# Fitting a nanobody to restriction endonuclease subunit S

The surface this nanobody covers is a patch of largely hydrophobic strands, bordered by loops bearing charged and polar side chains. It belongs to restriction endonuclease subunit S from Enterobacteriaceae, possibly a single domain of it. All structures and binding outcomes here are predicted by a model, not measured in an assay.

Target sequence: MSCRYLKIEDFCSTGSGGTPSRAKPEYYEGGDIPWIKSGDLKDSKIYEANEYITAAGLENSSAKIVEKDSILIAMYGATVGRLAILGINAATNQAICNIRPEKTIAD

Starting nanobody: QLQLVESGGGLVQAGGSLRLSCTASGSYFLMGWFRQGPGKEREFVAVIITSDGRTYYVDSVKGRFTISRDNAKNTLYLQMNSLKSEDTAVYYCAAWTLSGGKLYSYWGKGTRVTVSS

Backbone model:
């Protein structure tokens, strides 16, 4: 007889994000990983970034890839409360809460 | 014409509890609470996804605050327990719609919470 478990959504802290060290140009120069900052949130869907980081930048920071269709929310700073929906996979800085897509939210 | 109206703010002693309410006059896919402390910028507190009830909190309130929604009353709640002086702020209800591929935000006027030691 198998037990049925109800999976309760855990509290999600603010989403994973980070800023690779600015003292290390190898974390930025030649990068192809889109990196979204809270100032880039314009209440629209994002298809490209204003800044890119390298794999080394990603690996050596708290930044993590956030999947396409996630909702991004600026948590503090001058843009607090602005949203965007990712049209691409991208990393974010620490000022952004990311909400993973469940297919039904944005439609 | 206000679409979001907050209530329930007041003066409370540290360690106490307070419940904020936000009545809505429309349908939104995402609703939440933000706050602005004295001399500080507005900051995220919590959001709830209206279709499935998933919730997200800023780390500083996790385990102390609970966001919830009563669909029948079209009312958003914030239950605040174990209040600290750092929670003193004006609390704003916020909500969002998505229409024609564009996001629209709506904000209440705020309700003041003061936590005294």
């Amino acid at each position: 007889m198998s037990c049925r478990y109800l999976k309760i959504e855990d509290f999600c802290s603010t989403g994973s994000g980070g800023t690779p060290s600015r003292a290390k140009p190898e974390y930025y120069e030649g990068g192809d990983i889109p990196w979204i900052k809270s100032g880039d949130l314009k209440d629209s869907k994002i298809y490209e970034a204003n800044e890119y980081i390298t794999a080394a930048g990603l690996e050596n920071s708290s930044a993590k890839i956030v999947e396409k269709d996630s909702i991004l929310i600026a948590m503090y700073g001058a843009t607090v409360g602005r949203l965007a929906i990712l049209g691409i996979n991208a990393a974010t800085n620490q000022a952004i809460c990311n909400i993973r897509p469940e297919k039904t939210i944005a439609d | 014409q206000l679409q979001l109206v907050e209530s329930g703010g007041g003066l409370v002693q540290a360690g106490g509890s307070l419940r904020l309410s936000c009545t809505a006059s429309g349908s939104y896919f995402l609703m939440g609470w933000f706050r602005q402390g004295p001399g500080k910028e507005r900051e995220f507190v919590a959001v709830i996804i209206t279709s499935d009830g998933r919730t997200y909190y800023v780390d500083s309130v996790k385990g102390r605050f609970t966001i919830s929604r009563d669909n029948a009353k079209n009312t958003l709640y914030l239950q605040m327990n174990s209040l600290k002086s750092e929670d003193t702020a004006v609390y704003y209800c916020a909500a969002w719609t998505l229409s024609g591929g564009k996001l629209y935000s709506y904000w209440g006027k705020g309700t003041r919470v003061t936590v005294s030691s």

Numbering runs sequentially along each chain, not by an antibody scheme. Each trial mutates the baseline, the best nanobody so far.

## Trial 1

Problem: Binder G101 has no steady target contact. What does G to D at position 101 do?

Solution: It brings a large predicted gain and enters the baseline. D101 rests against target K45, shares a backbone hydrogen bond with it, and hydrogen-bonds to target Y47, probably anchoring a loose binder loop.

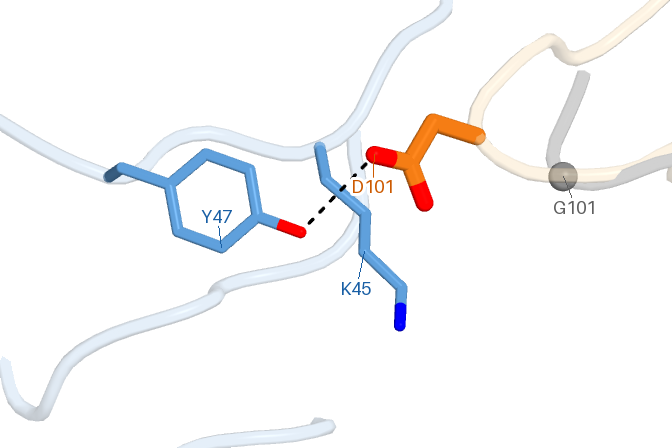
G to D at position 101, with the old residue gray, the new orange, and target K45 and Y47 blue. These views use one predicted model apiece and draw its polar contacts as dashes; the text follows the consensus of the predictions, so the two can differ.

## Trial 2

Problem: Binder Y56 hydrogen-bonds to target D10 and touches C12 and I99, while binder D101 holds target K45 and Y47. What follows from Y to F at position 56 with D to T at position 101?

Solution: The pair is predicted to bind far worse. Packing and the backbone bond survive, but the hydrogen bonds to D10 and Y47 vanish, suggesting that one or both matter.

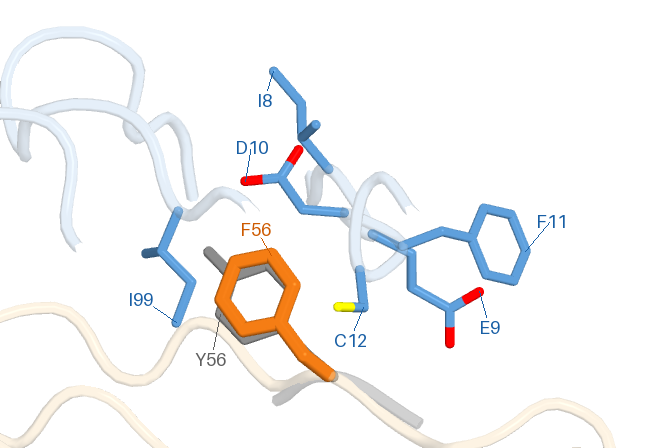
Y to F at position 56, near target D10, C12 and I99.

## Trial 3

Problem: Binder D101 engages target K45 and Y47. How does D to N at position 101 fare?

Solution: The calculation disfavors it. Only the backbone bond to K45 remains, so the charged carboxylate may suit this site better than a neutral amide.

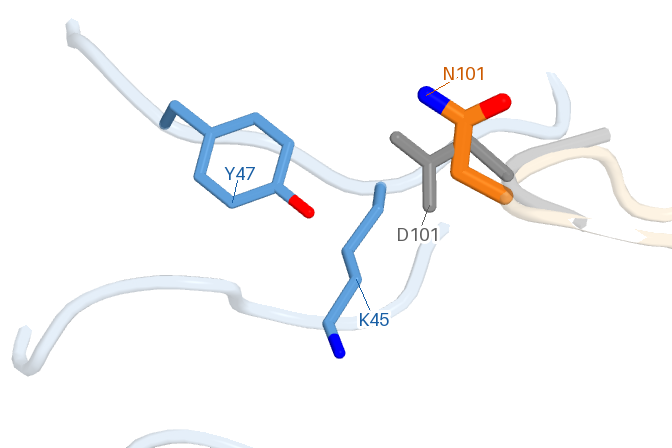
D to N at position 101, beside target K45 and Y47.

## Trial 4

Problem: Binder L30 grazes target I73 and L83. Binder R54 forms a salt bridge with target D10 and hydrogen-bonds to the R100 backbone. What about L to W at position 30 with R to K at position 54?

Solution: This is a large predicted loss, and the model cannot place the binder reliably. Tryptophan may be too bulky, but neither mutation is tested alone.

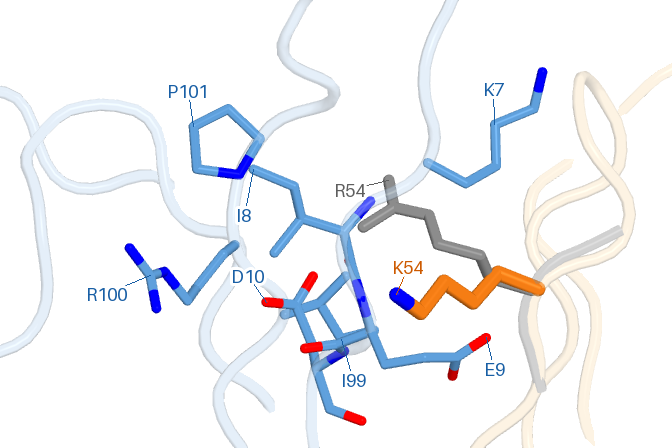
R to K at position 54, overlaid on the earlier pose near target D10 and R100.

## Trial 5

Problem: Binder S51 has no steady contact, while L103 lies against target D43, L83, A84 and I85. What comes of S to N at position 51 with L to K at position 103?

Solution: By the model, binding is far less likely. No dependable pose emerges, plausibly because lysine brings a charge into a hydrophobic site, though N51 could contribute.

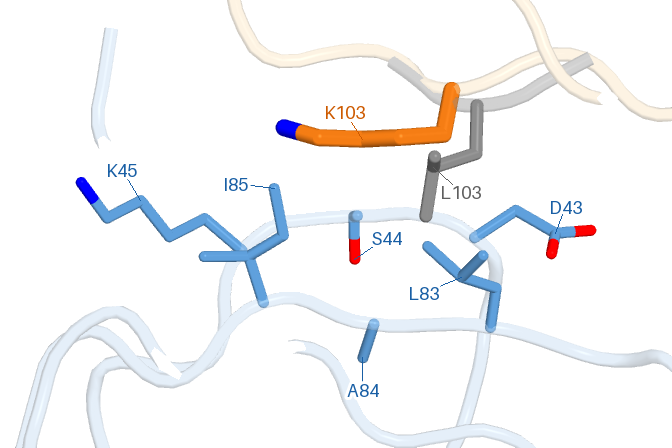
L to K at position 103, with target D43, L83 and I85.

## Trial 6

Problem: Binder R54 bonds to target D10 and R100. What does R to Y at position 54 change?

Solution: Predicted binding is about the same, and the baseline stands. The binder shifts, setting Y54 against target K7, C12 and T14. New packing may offset the lost polar bonds.

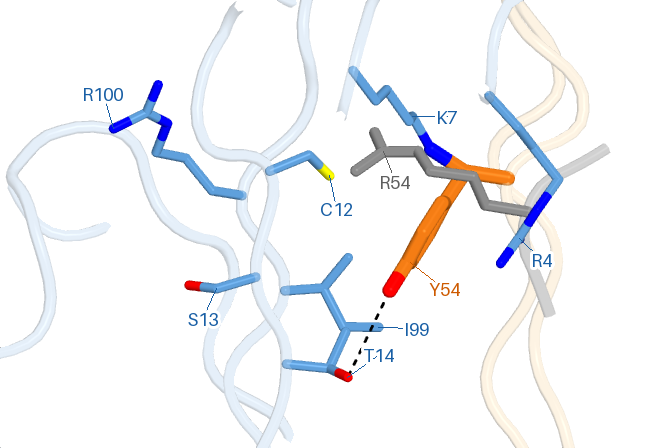
R to Y at position 54, near target K7, C12 and T14.

## Trial 7

Problem: Binder I49 touches target I99. Binder L103 shares a backbone bond with target D43 and covers L83, A84 and I85. How do I to V at position 49 and L to I at position 103 fare?

Solution: The calculation favors the pair, and both carry forward. V49 only grazes I99, while I103 keeps leucine's contacts and adds target S44. Isoleucine's branching may fit better, although the credit cannot be divided.

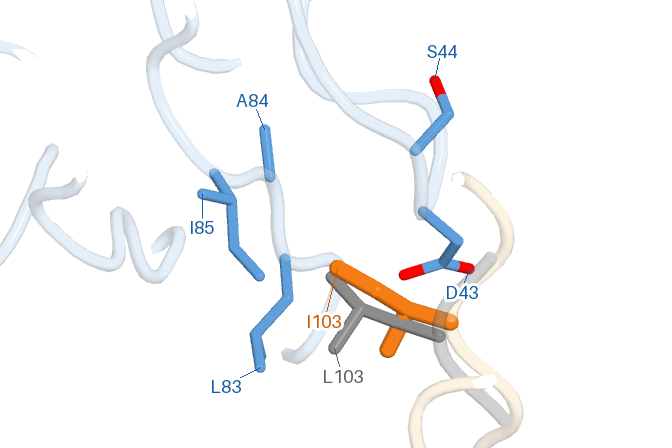
L to I at position 103, among target D43, S44, L83, A84 and I85.

## Trial 8

Problem: Binder R54 bonds to the target R100 backbone, and binder L98 touches target I85. What happens with R to K at position 54 and L to Y at position 98?

Solution: The variant is predicted to bind better and becomes the baseline. K54 keeps the bond, Y98 spans target I85, I105 and A106, and binder D52 gains a bond to the target E102 backbone. The ring's broader coverage is a plausible, unproven cause.

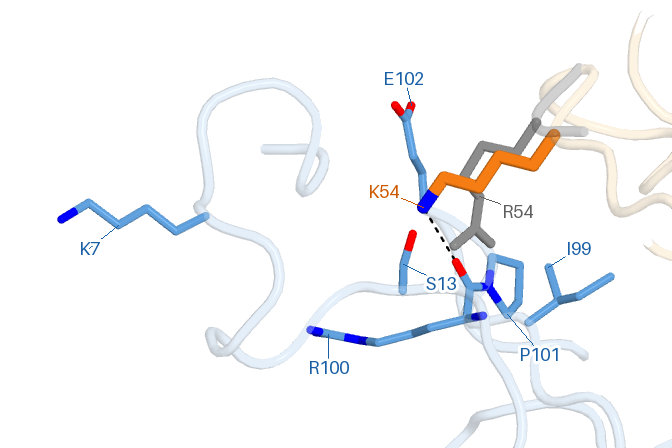
R to K at position 54, near target R100 and E102.

## Trial 9

Problem: Binder T55 just brushes target T14. What is the effect of T to E at position 55?

Solution: The prediction hardly moves, so T55 stays. E55 finds no steady partner, suggesting a peripheral position.

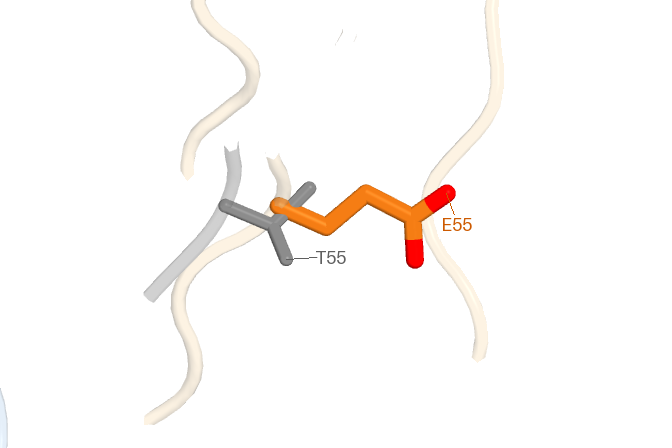
T to E at position 55, with no target residue close enough to draw.

## Trial 10

Problem: Binder L30 now contacts target I71, I73 and L83, and binder I103 sits by target S44 and I85. What about L to N at position 30 with I to L at position 103?

Solution: A large predicted loss follows, with no reliable pose. Since L103 serves in earlier baselines, suspicion falls on polar asparagine facing hydrophobic residues.

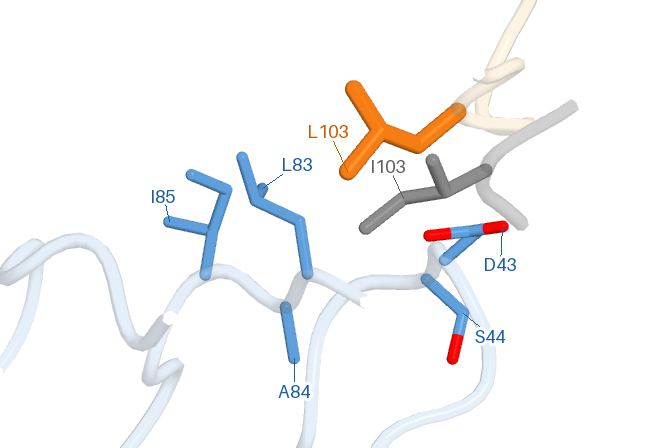
I to L at position 103, with target D43, S44 and I85.

## Trial 11

Problem: Binder S99 lightly touches target D107. How does S to N at position 99 fare?

Solution: The calculation is roughly indifferent, leaving the baseline unchanged. N99 also only skims D107, apparently adding little.

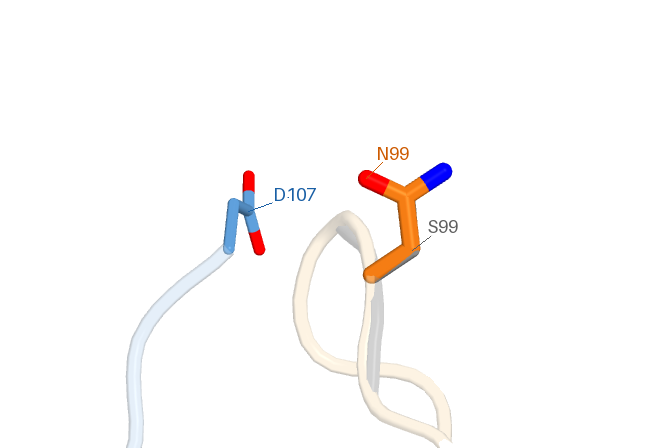
S to N at position 99, beside target D107.

## Trial 12

Problem: Given that same light contact with target D107, what does S to G at position 99 do?

Solution: It is predicted to bind worse. G99 has no steady contact, and binder L30 loses target I71. These small changes explain little, though glycine may loosen the loop.

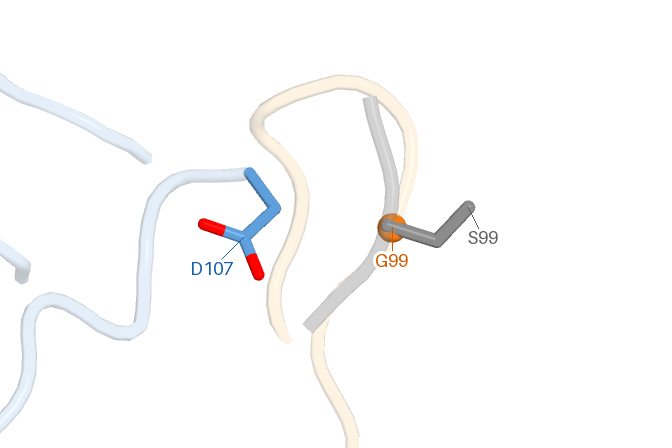
S to G at position 99, beside target D107.

## Trial 13

Problem: Binder S99 brushes target D107, and binder D101 holds target K45 and Y47. What follows from S to Y at position 99 with D to N at position 101?

Solution: Predicted binding stays about level, and neither mutation is kept. Y99 grazes D107, while N101 loses both hydrogen bonds. The contacts do not explain why the loss of trial 3 fails to recur.

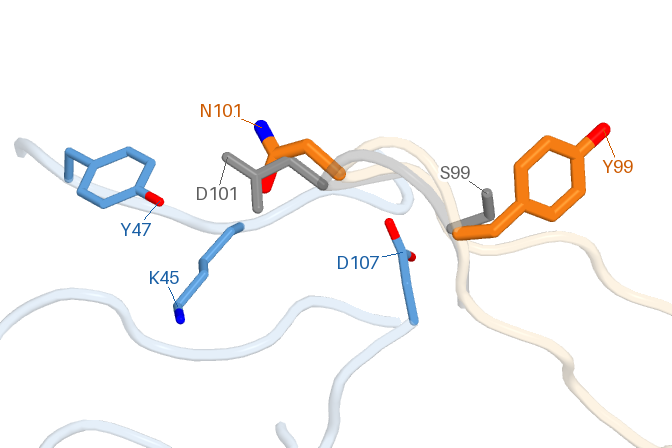
S to Y at position 99 and D to N at position 101, with target K45, Y47 and D107.

## Trial 14

Problem: Binder V47 rests on target I73. What comes of V to M at position 47?

Solution: The model finds binding less likely. M47 reaches target I99 too, but binder L30 loses target I71 and I73, and binder K54 loses its hydrogen bond. The longer side chain may disturb the surrounding fit.

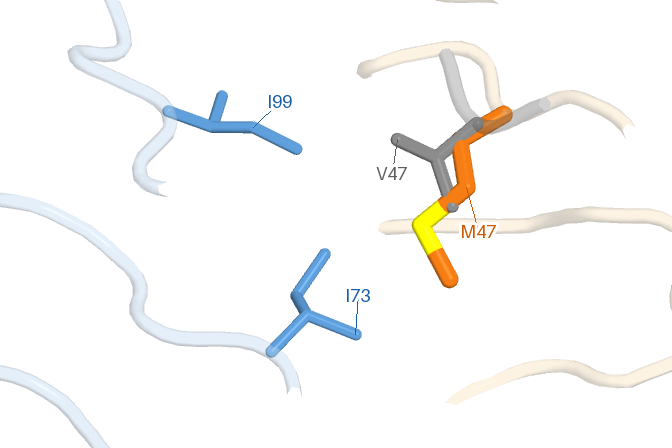
V to M at position 47, with target I73 and I99.

## Trial 15

Problem: Binder Y98 covers target I85, I105 and A106. What does Y to E at position 98 do?

Solution: It gives a predicted loss. E98 only skims target K45 and I85, suggesting that a carboxylate cannot replace a ring on this nonpolar patch.

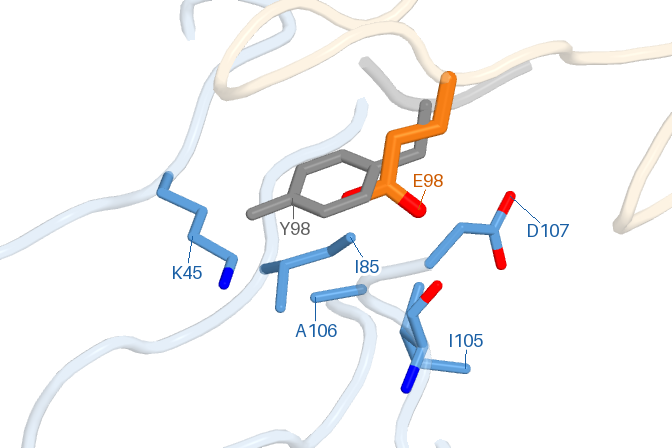
Y to E at position 98, near target K45, I85, I105 and A106.

## Trial 16

Problem: Binder V47 meets target I73, and binder I103 nestles against target L83, A84 and I85. How do V to F at position 47 and I to Y at position 103 fare?

Solution: The calculation strongly disfavors them. F47 adds target C97 and I99, but the pose shifts, Y103 misses A84, and binder L30 loses its packing. Either ring, or both, may be too large.

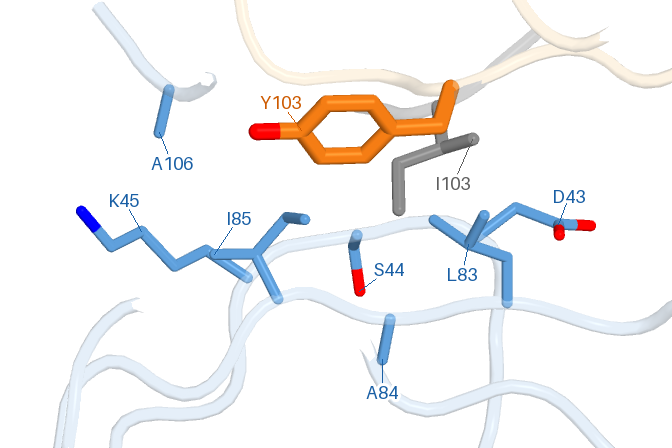
I to Y at position 103, among target D43, L83, A84 and I85.

## Trial 17

Problem: Binder L30 contacts target I71, I73 and L83, and binder Y98 covers target I85, I105 and A106. What about L to Y at position 30 with Y to V at position 98?

Solution: This variant is predicted to bind far worse. In a shifted pose, Y30 keeps only I71, V98 scarcely reaches I85, and binder F29 loses its packing. Position 30 may be overfilled and position 98 underfilled.

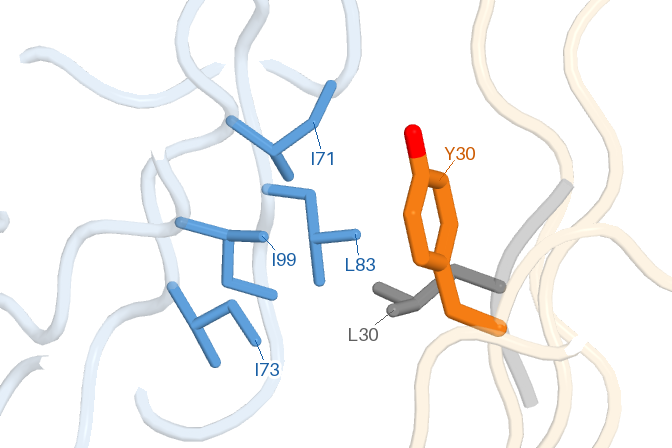
L to Y at position 30, near target I71, I73 and L83.

## Trial 18

Problem: Binder G100 grazes target D107. What does G to S at position 100 change?

Solution: There is no clear predicted gain or loss, so G100 stays. S100 makes a backbone hydrogen bond to D107, perhaps offset by binder L30 losing target I71 and L83.

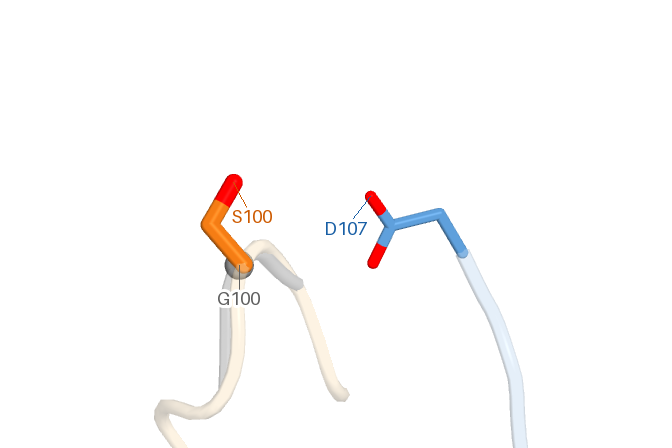
G to S at position 100, beside target D107.

## What the target wants

The best design is the baseline from trial 8, predicted to bind far better than the start. It carries V49, K54, Y98, D101 and I103.

Final nanobody: QLQLVESGGGLVQAGGSLRLSCTASGSYFLMGWFRQGPGKEREFVAVIVTSDGKTYYVDSVKGRFTISRDNAKNTLYLQMNSLKSEDTAVYYCAAWTYSGDKIYSYWGKGTRVTVSS

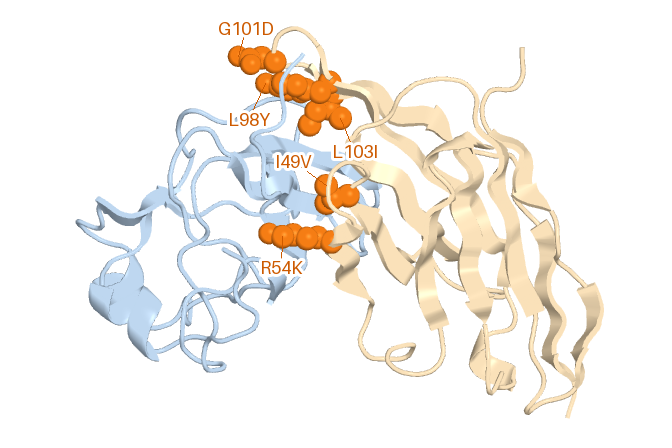
The final complex, with the target pale blue, the binder pale orange, and side chains that differ from the start as orange spheres.

The predictions favor a hydrophobic center of well-fitted aliphatic side chains: binder L30 on target I71, I73 and L83, binder V47 on target I73, and binder I103 against target L83, A84 and I85. Around it, they favor a broad ring at binder position 98 and aspartate at 101, facing target K45 and Y47, the only predicted gain traced to a single mutation. Binder F29, F34, F44, Y56, W96 and W107 supply further aromatic packing, mostly untested here.

Binder positions 54, 55, 99 and 100 tolerate some change. The calculation disfavors glycine at 99, glutamate at 98 and extra bulk at 47. On the weaker evidence of paired mutations, it also disfavors aromatic or polar residues at 30, and lysine or tyrosine at 103.